# Recognition of a DUF1934 domain-containing protein by a minibinder

The target was a DUF1934 domain-containing protein with the sequence: MAADETVYAEGKDIVIGEIMDLCDGYTCAVIEGRGENGEAEPLSITDKTKTKTFINNISDKNGNFICTLQVVVKGMYSPTDRTSEITSLNYTYSEIDSSLISISDNISGNTAVLRLYYLGKYIGNFNYRISYNGNIEQS

The starting binder, 91 residues long, was: MKKSKKGKPKIVDEERFKFKGKEYILSVEEFLDEDGNVASTFAVLKDAKTKKAIGPFMIYDNEIIFEQKDKGVDDKLFNLAKDKVIEKLKQ

In silico complex, binder last:
Amino acid sequence: MAADETVYAEGKDIVIGEIMDLCDGYTCAVIEGRGENGEAEPLSITDKTKTKTFINNISDKNGNFICTLQVVVKGMYSPTDRTSEITSLNYTYSEIDSSLISISDNISGNTAVLRLYYLGKYIGNFNYRISYNGNIEQS
Amino acid sequence: MKKSKKGKPKIVDEERFKFKGKEYILSVEEFLDEDGNVASTFAVLKDAKTKKAIGPFMIYDNEIIFEQKDKGVDDKLFNLAKDKVIEKLKQ
Repeated sequence: MAADETVYAEGKDIVIGEIMDLCDGYTCAVIEGRGENGEAEPLSITDKTKTKTFINNISDKNGNFICTLQVVVKGMYSPTDRTSEITSLNYTYSEIDSSLISISDNISGNTAVLRLYYLGKYIGNFNYRISYNGNIEQS
Repeated sequence: MKKSKKGKPKIVDEERFKFKGKEYILSVEEFLDEDGNVASTFAVLKDAKTKKAIGPFMIYDNEIIFEQKDKGVDDKLFNLAKDKVIEKLKQ
């Protein structure tokens, strides 16, 4: 699917449809909003916060649905000081059969990674980054 | 400092039904943010014996905005599940 797929959500903060490859034929349909999920809030005169939600529908190599993974990323940033960090990484996945899915996570400074395992096998990862301008990205 | 948390979706509705002699479950699941607000909503069709998911319906602003039918799933079964989701959205 083309990345500019807004068929169901025109005028809403959700963009639907980029298909991304994971490992070994597993795929991800990325659903993300075009707007921010929260406003920047001052913590101090130089530090602000930002929150963004990412939704990923993961499928096996035959195109069969495995799970929905929602990731809420919160970070702190300062354009003045040119600093940023991820302060919170909250992730939820569907309760299909929880013994089949596992996720490991790591937050380091302004980046984070989620590593996804299905049936004990590594099937891919998602990377998060916040810039000192408050842009939060998934890759 | 470790600042990651694994959340758990909240099942807010669940319907069992039969189709061609087999039993299925349609579960409506709310995915919450860190403040407990609903961030996204999905309806998931499942085989009642195996609990294997067969296809999700993503719900936003009271509409289905994304759906996925697994290969080999009967189209009439999937459309029945979709109709049930639509009926639930009218409430």

The site lay mainly on the target's β-strands. Binder residues 3 to 7 paired, backbone to backbone, with target L89 and Y91. Binder P9 and F31 met the target around T92 to S94, while binder F42, M58 and F66 covered a largely nonpolar surface that included target I31 and I55. Binder residues 68 to 71 reached the target loop running from G63 to F65.

Every structure and binding outcome described here was computed, and none was measured. Each candidate was made from the template, meaning the best design up to that point, and compared with it. Mutated positions always belong to the binder.

Candidate 1. The mutations were K to M at position 6, F to N at position 31 and Q to Y at position 68. K6 had rested on target Y91 and Y93, F31 had covered target T68, Q70 and T92 to S94, and Q68 had hydrogen-bonded to target S59 and G63. Relative to the template, predicted affinity was greatly lowered. No reliable complex emerged. Losing the broad phenyl contact was a plausible cause, although the three effects could not be separated.

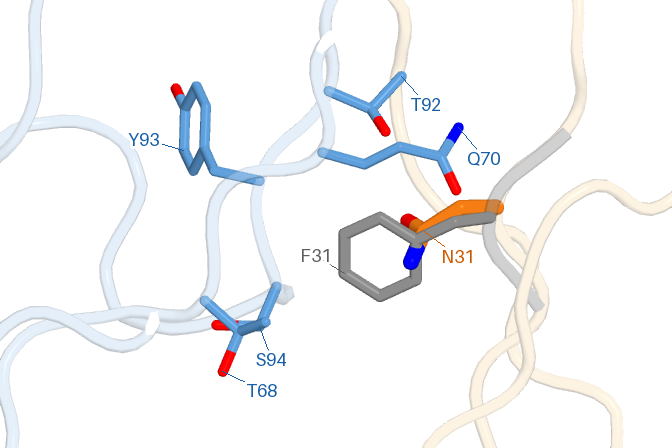
F to N at position 31, with the old side chain gray, the new one orange and target T68, Q70 and T92 to S94 blue. Each close-up shows one of several predicted models, with close polar atoms joined by dashes; the text goes by what most predictions agree on, which may be fewer bonds.

Candidate 2. K to N at position 8 accompanied F to I at position 31. K8 had only grazed target T92 and E95, whereas F31 had spread across the patch around target T92. The variant was predicted to bind less strongly than the template. Its placement was uncertain, but a branched aliphatic group may have been a poor substitute for a flat ring.

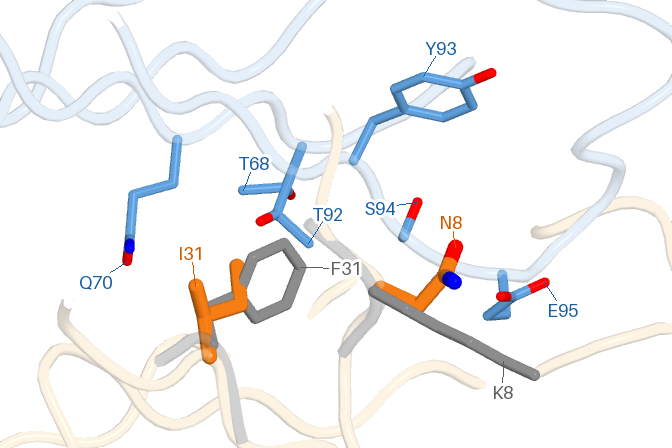
F to I at position 31 and K to N at position 8, near target T68, Q70 and T92 to E95.

Candidate 3. P to R at position 9 was paired with Q to E at position 68. P9 had lain against target T92 to S94, and Q68 had bonded to target S59 and G63. The computed effect on binding was severely detrimental, and no dependable arrangement was found. Either arginine's bulk or glutamate's charge could have been responsible.

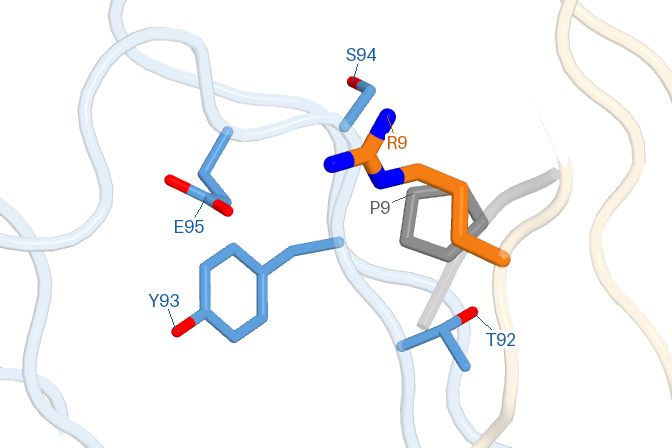
P to R at position 9, beside target T92 to E95.

Candidate 4. This combined K to H at position 6, F to Y at position 66 and K to R at position 69. K6 had contacted target Y91 and Y93, F66 had contacted target A29, I31 and N57, and K69 had lacked a steady partner. Per the model, the combination boosted affinity, and it became the template. H6 kept both tyrosine contacts but lost a hydrogen bond, Y66 added target I16, and R69 brushed target G63. More extensive ring contacts may have helped, though no mutation was tested alone.

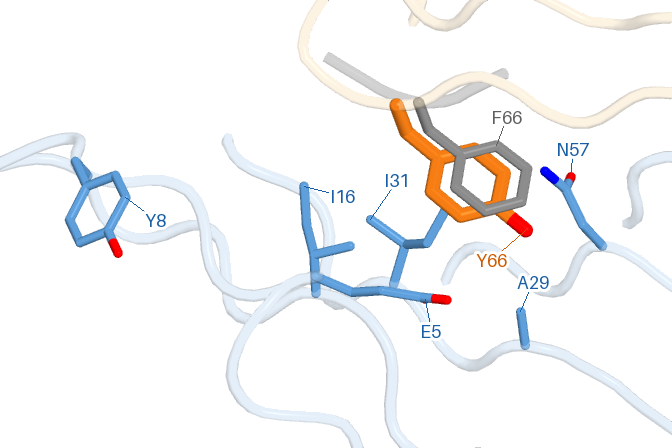
F to Y at position 66, among target residues including I16, A29, I31 and N57.

Candidate 5. The mutations were K to E at position 2, F to T at position 42 and Y to K at position 66. K2 had leaned on target I107, F42 on target I55 and T68, and Y66 on the surface around target I31. What followed for predicted binding was severe impairment. The complex could not be modelled with confidence. Removing two rings from largely nonpolar surfaces was a likely cost, and the charge reversal may have added to it.

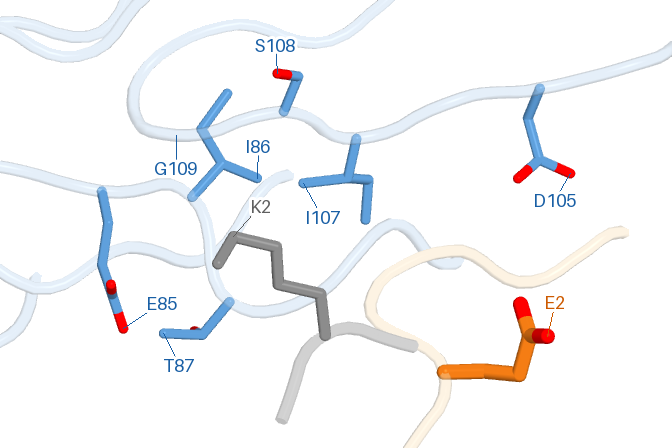
K to E at position 2, superimposed on the template's pose, near target E85 to T87, D105 and I107.

Candidate 6. F to L at position 31 came with K to Y at position 51. F31 had spanned target T68, Q70 and T92 to S94, while K51 had made no lasting contact. The pair amounted to a predicted downgrade to binding. L31 retained only target Q70 and T92, and Y51 skimmed target I96 and D97. Leucine apparently could not cover the ring's footprint.

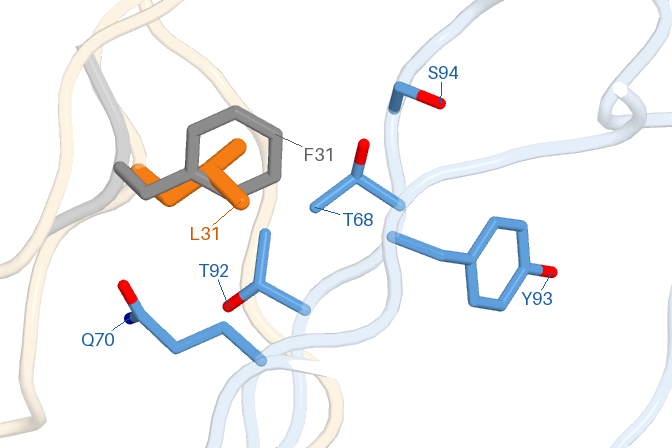
F to L at position 31, with target T68, Q70 and T92 to S94.

Candidate 7. This carried S to F at position 4, P to S at position 9 and F to I at position 31. S4 had hydrogen-bonded to target D105, and P9 and F31 had shared target T92 and S94. Computed affinity fell far below the template's. No trustworthy pose remained, perhaps because two neighboring supports and a polar contact were altered at once.

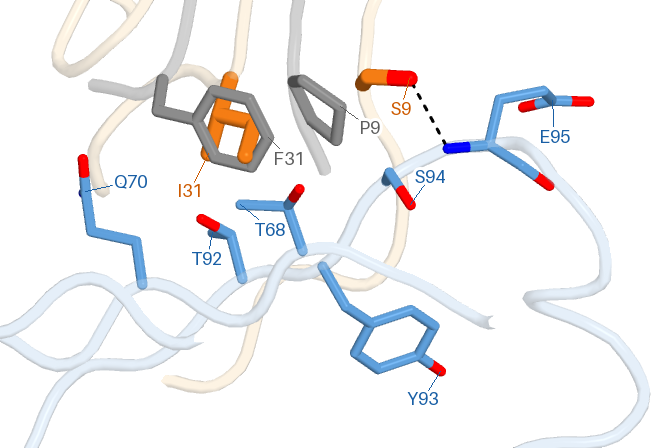
F to I at position 31 and P to S at position 9, with target T68, Q70 and T92 to E95.

Candidate 8. The sole mutation was E to Q at position 67, where the glutamate had no steady partner on the target. The variant was predicted to bind about as strongly as the template and was not kept. Q67 settled against target V7, but neither that contact nor the loss of charge seemed to matter in this setting.

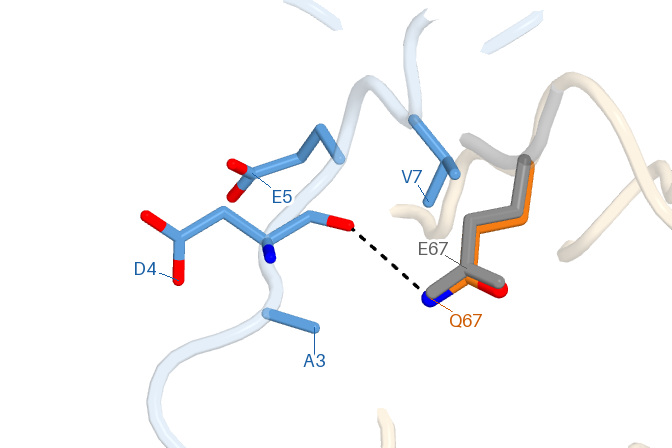
E to Q at position 67, near target A3, D4, E5 and V7.

Candidate 9. G to F at position 7 altered a loop residue whose backbone had bonded to that of target Y91. The modelled effect on binding was detrimental. F7 preserved the bond and added contacts with target N90 and T92, but binder K3 lost a backbone bond to target T87, and binder E34 lost its packing against target N90. The ring may have disturbed the neighboring strand pairing.

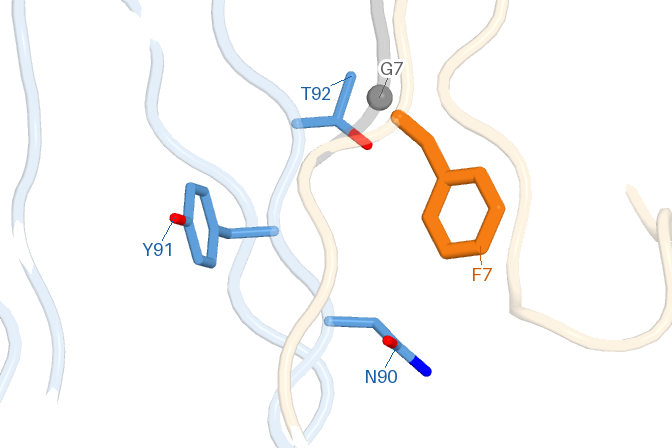
G to F at position 7, alongside target N90, Y91 and T92.

Candidate 10. E to F at position 29 was combined with F to Q at position 31. E29 had just reached target S94, at the edge of the patch under F31. Per the model, affinity dropped sharply, and the binder had no well-defined placement. A ring two positions away apparently could not replace the one at 31.

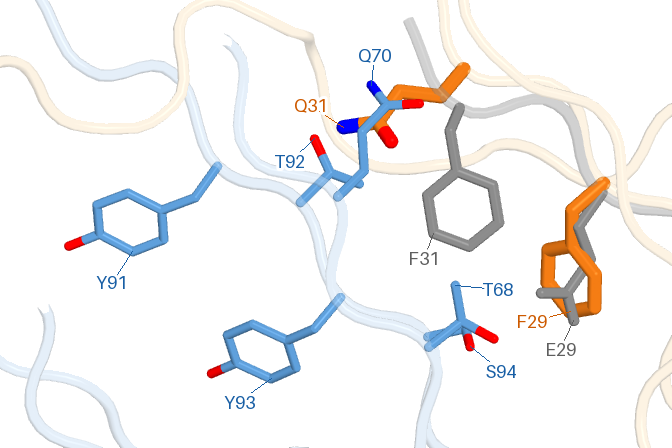
F to Q at position 31 and E to F at position 29, superimposed on the template's pose, with target T68, Q70 and Y91 to S94.

Candidate 11. The binder was changed by K to F at position 52, whose lysine had hydrogen-bonded to the backbone of target F65. The predicted consequence was impaired binding. F52 made only glancing contact with target L100. A phenyl group cannot donate a hydrogen bond, and here it probably buried too little surface to compensate.

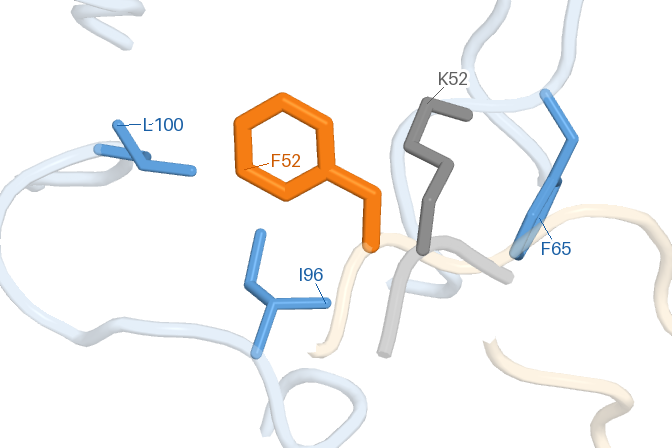
K to F at position 52, with target F65, I96 and L100.

Candidate 12. K to M at position 5 accompanied D to L at position 33. The K5 backbone had paired with target L89 and Y91, and D33 had lightly met target Q70, V72 and N90. The result was a computed downgrade to binding. M5 maintained the pairing and L33 rested on target V72, so the local contacts did not explain the decline, although some more distant ones disappeared.

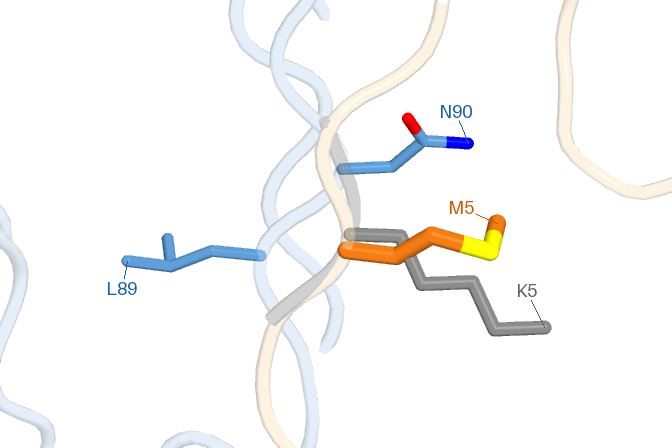
K to M at position 5, next to target L89 and N90.

Candidate 13. Q to M at position 68 replaced a side chain that had hydrogen-bonded to target S59 and touched target F65. Predicted affinity was raised, and this candidate became the template. M68 gave up the hydrogen bond and nestled among target A3, N57 and F65, while binder I64 gained contact with target Y8. A flexible nonpolar chain seemed to suit this niche. Tyrosine and glutamate had been tried here only alongside other mutations.

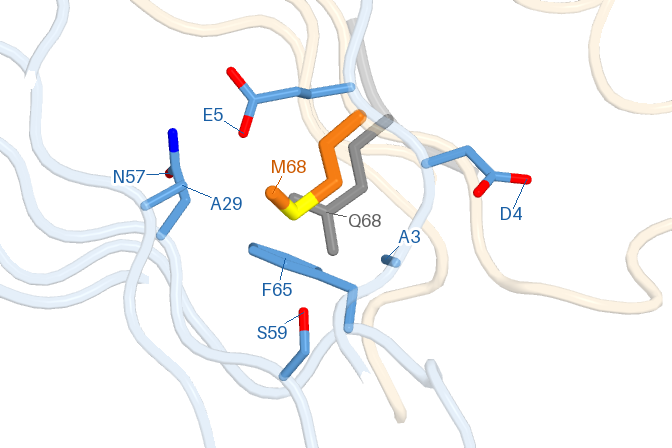
Q to M at position 68, among target residues including A3, N57, S59 and F65.

Candidate 14. E to Q at position 67 was made on the new template. Here E67 had paired with the backbone of target T6, lain against target T6 and Y8, and hydrogen-bonded to that tyrosine. The variant was predicted to bind far less strongly than the template. Q67 kept the pairing and packing but lost the bond to target Y8, and elsewhere salt bridges to target K74 and E95 gave way while one to target D4 formed. The mutation that was neutral in candidate 8 presumably became costly once the carboxylate had a partner.

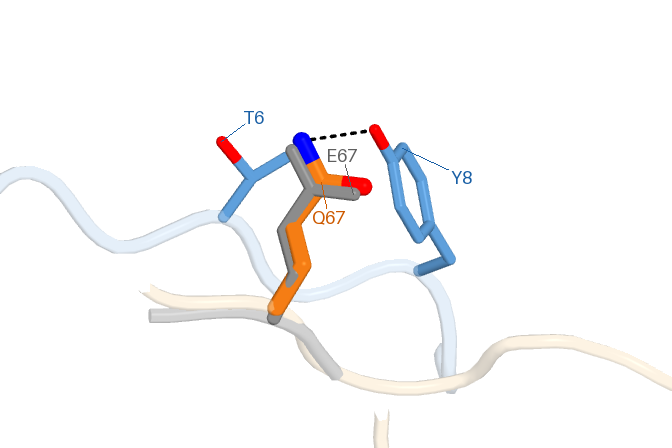
E to Q at position 67, with target T6 and Y8.

Candidate 15. The mutation was L to Y at position 32, where leucine had bonded to target Q70 through its backbone. The predicted effect on binding was roughly neutral, and the template was retained. Y32 made the same bond, as might be expected of a contact that does not involve the side chain.

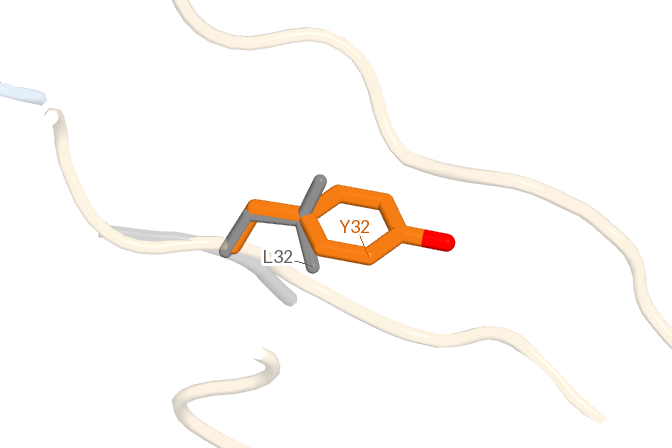
L to Y at position 32, with no target residue near enough to be drawn.

Candidate 16. L to F at position 32 was joined by D to S at position 70. The L32 backbone had bonded to target Q70, while D70 had touched target N64 and bonded to the backbone of target F65. Per the model, the pair boosted affinity, and both mutations entered the template. F32 and S70 reproduced the old contacts, which left the gain unexplained. One possibility was that a neutral hydroxyl cost less to bury than a carboxylate.

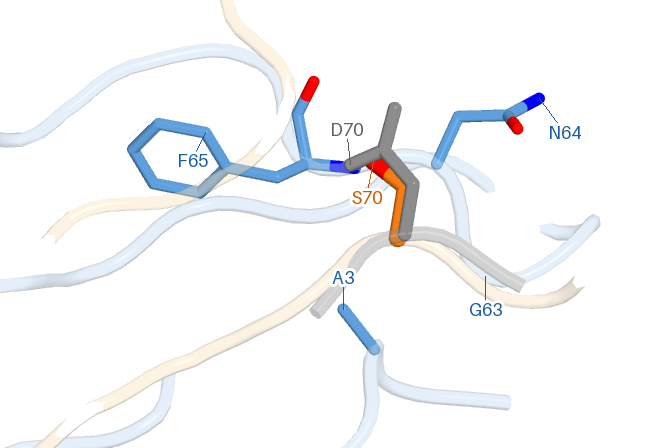
D to S at position 70, near target A3 and G63 to F65.

Candidate 17. The mutations were F to T at position 32 and Y to I at position 60. F32 had held target Q70 through its own backbone, and Y60 had grazed target D13. Essentially no net effect on predicted binding followed, and neither was kept. T32 preserved the bond and I60 brushed target D13 and I14, suggesting that neither ring had contributed much.

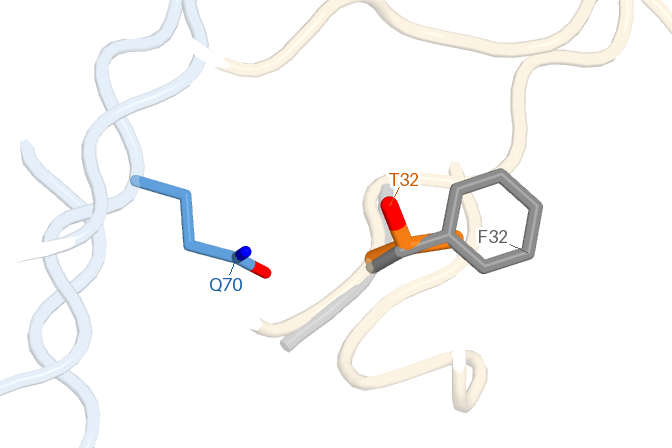
F to T at position 32, beside target Q70.

Candidate 18. G to M at position 55 came with S to Y at position 70. G55 had skimmed target F65, while S70 had bonded to that residue's backbone and touched target N64. The pair was about neutral for computed binding, and the template stood. M55 remained peripheral. Y70 exchanged the serine's contacts for packing against target F65, while binder M68 lost target N57 and F65, so gains and losses may have cancelled.

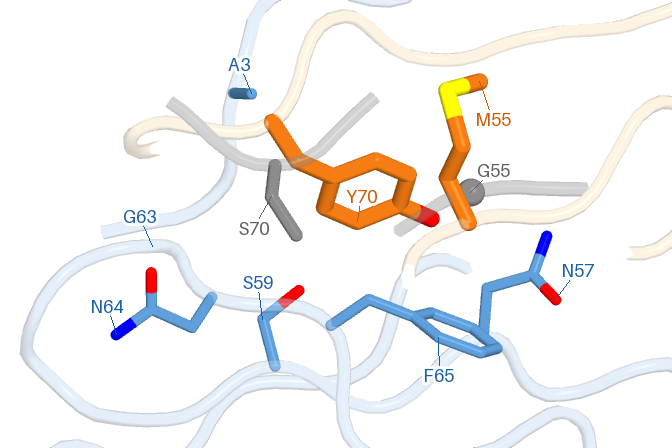
S to Y at position 70 and G to M at position 55, with target A3, N57, S59 and G63 to F65.

The best design was candidate 16, predicted to bind far better than the starting binder. It carried H6, Y66 and R69 from candidate 4, M68 from candidate 13, and its own F32 and S70.

Its sequence was: MKKSKHGKPKIVDEERFKFKGKEYILSVEEFFDEDGNVASTFAVLKDAKTKKAIGPFMIYDNEIIYEMRSKGVDDKLFNLAKDKVIEKLKQ

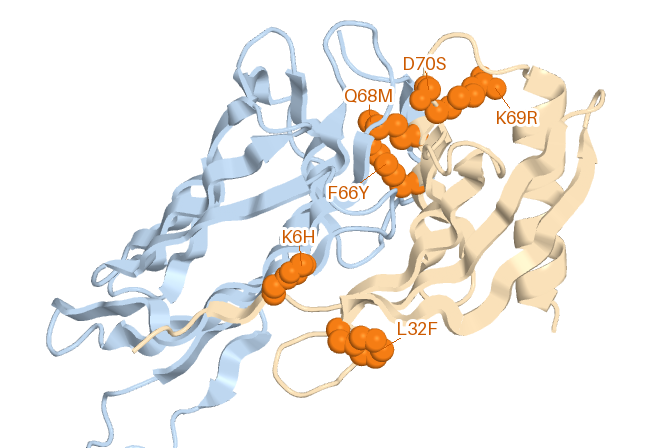
The final complex, with the target pale blue, the binder pale orange and the side chains that differ from the start shown as orange spheres.

The predictions favored a binder that paired with two target strands and covered the surface between them. Binder residues 3 to 7 bonded to the backbone of target L89 and Y91, and binder I65, E67 and R69 did likewise along target D4 to A9. Glycine was preferred to phenylalanine at position 7, and glutamate to glutamine at 67 once it could reach target Y8.

Among binder side chains, the predictions favored a broad aromatic ring at 31 and flexible, nonpolar methionine at 68. Every candidate lacking F31 fared worse, although each carried other mutations too. Support for compact proline at 9, rings at 6, 42 and 66, and an uncharged residue at 70 also rested on combined mutations. Position 32 tolerated varied side chains because its backbone made the contact. The changes to avoid were those that stripped rings from the central interface or added hydrophobic bulk at the expense of existing hydrogen bonds with little packing in return, as phenylalanine did at position 52.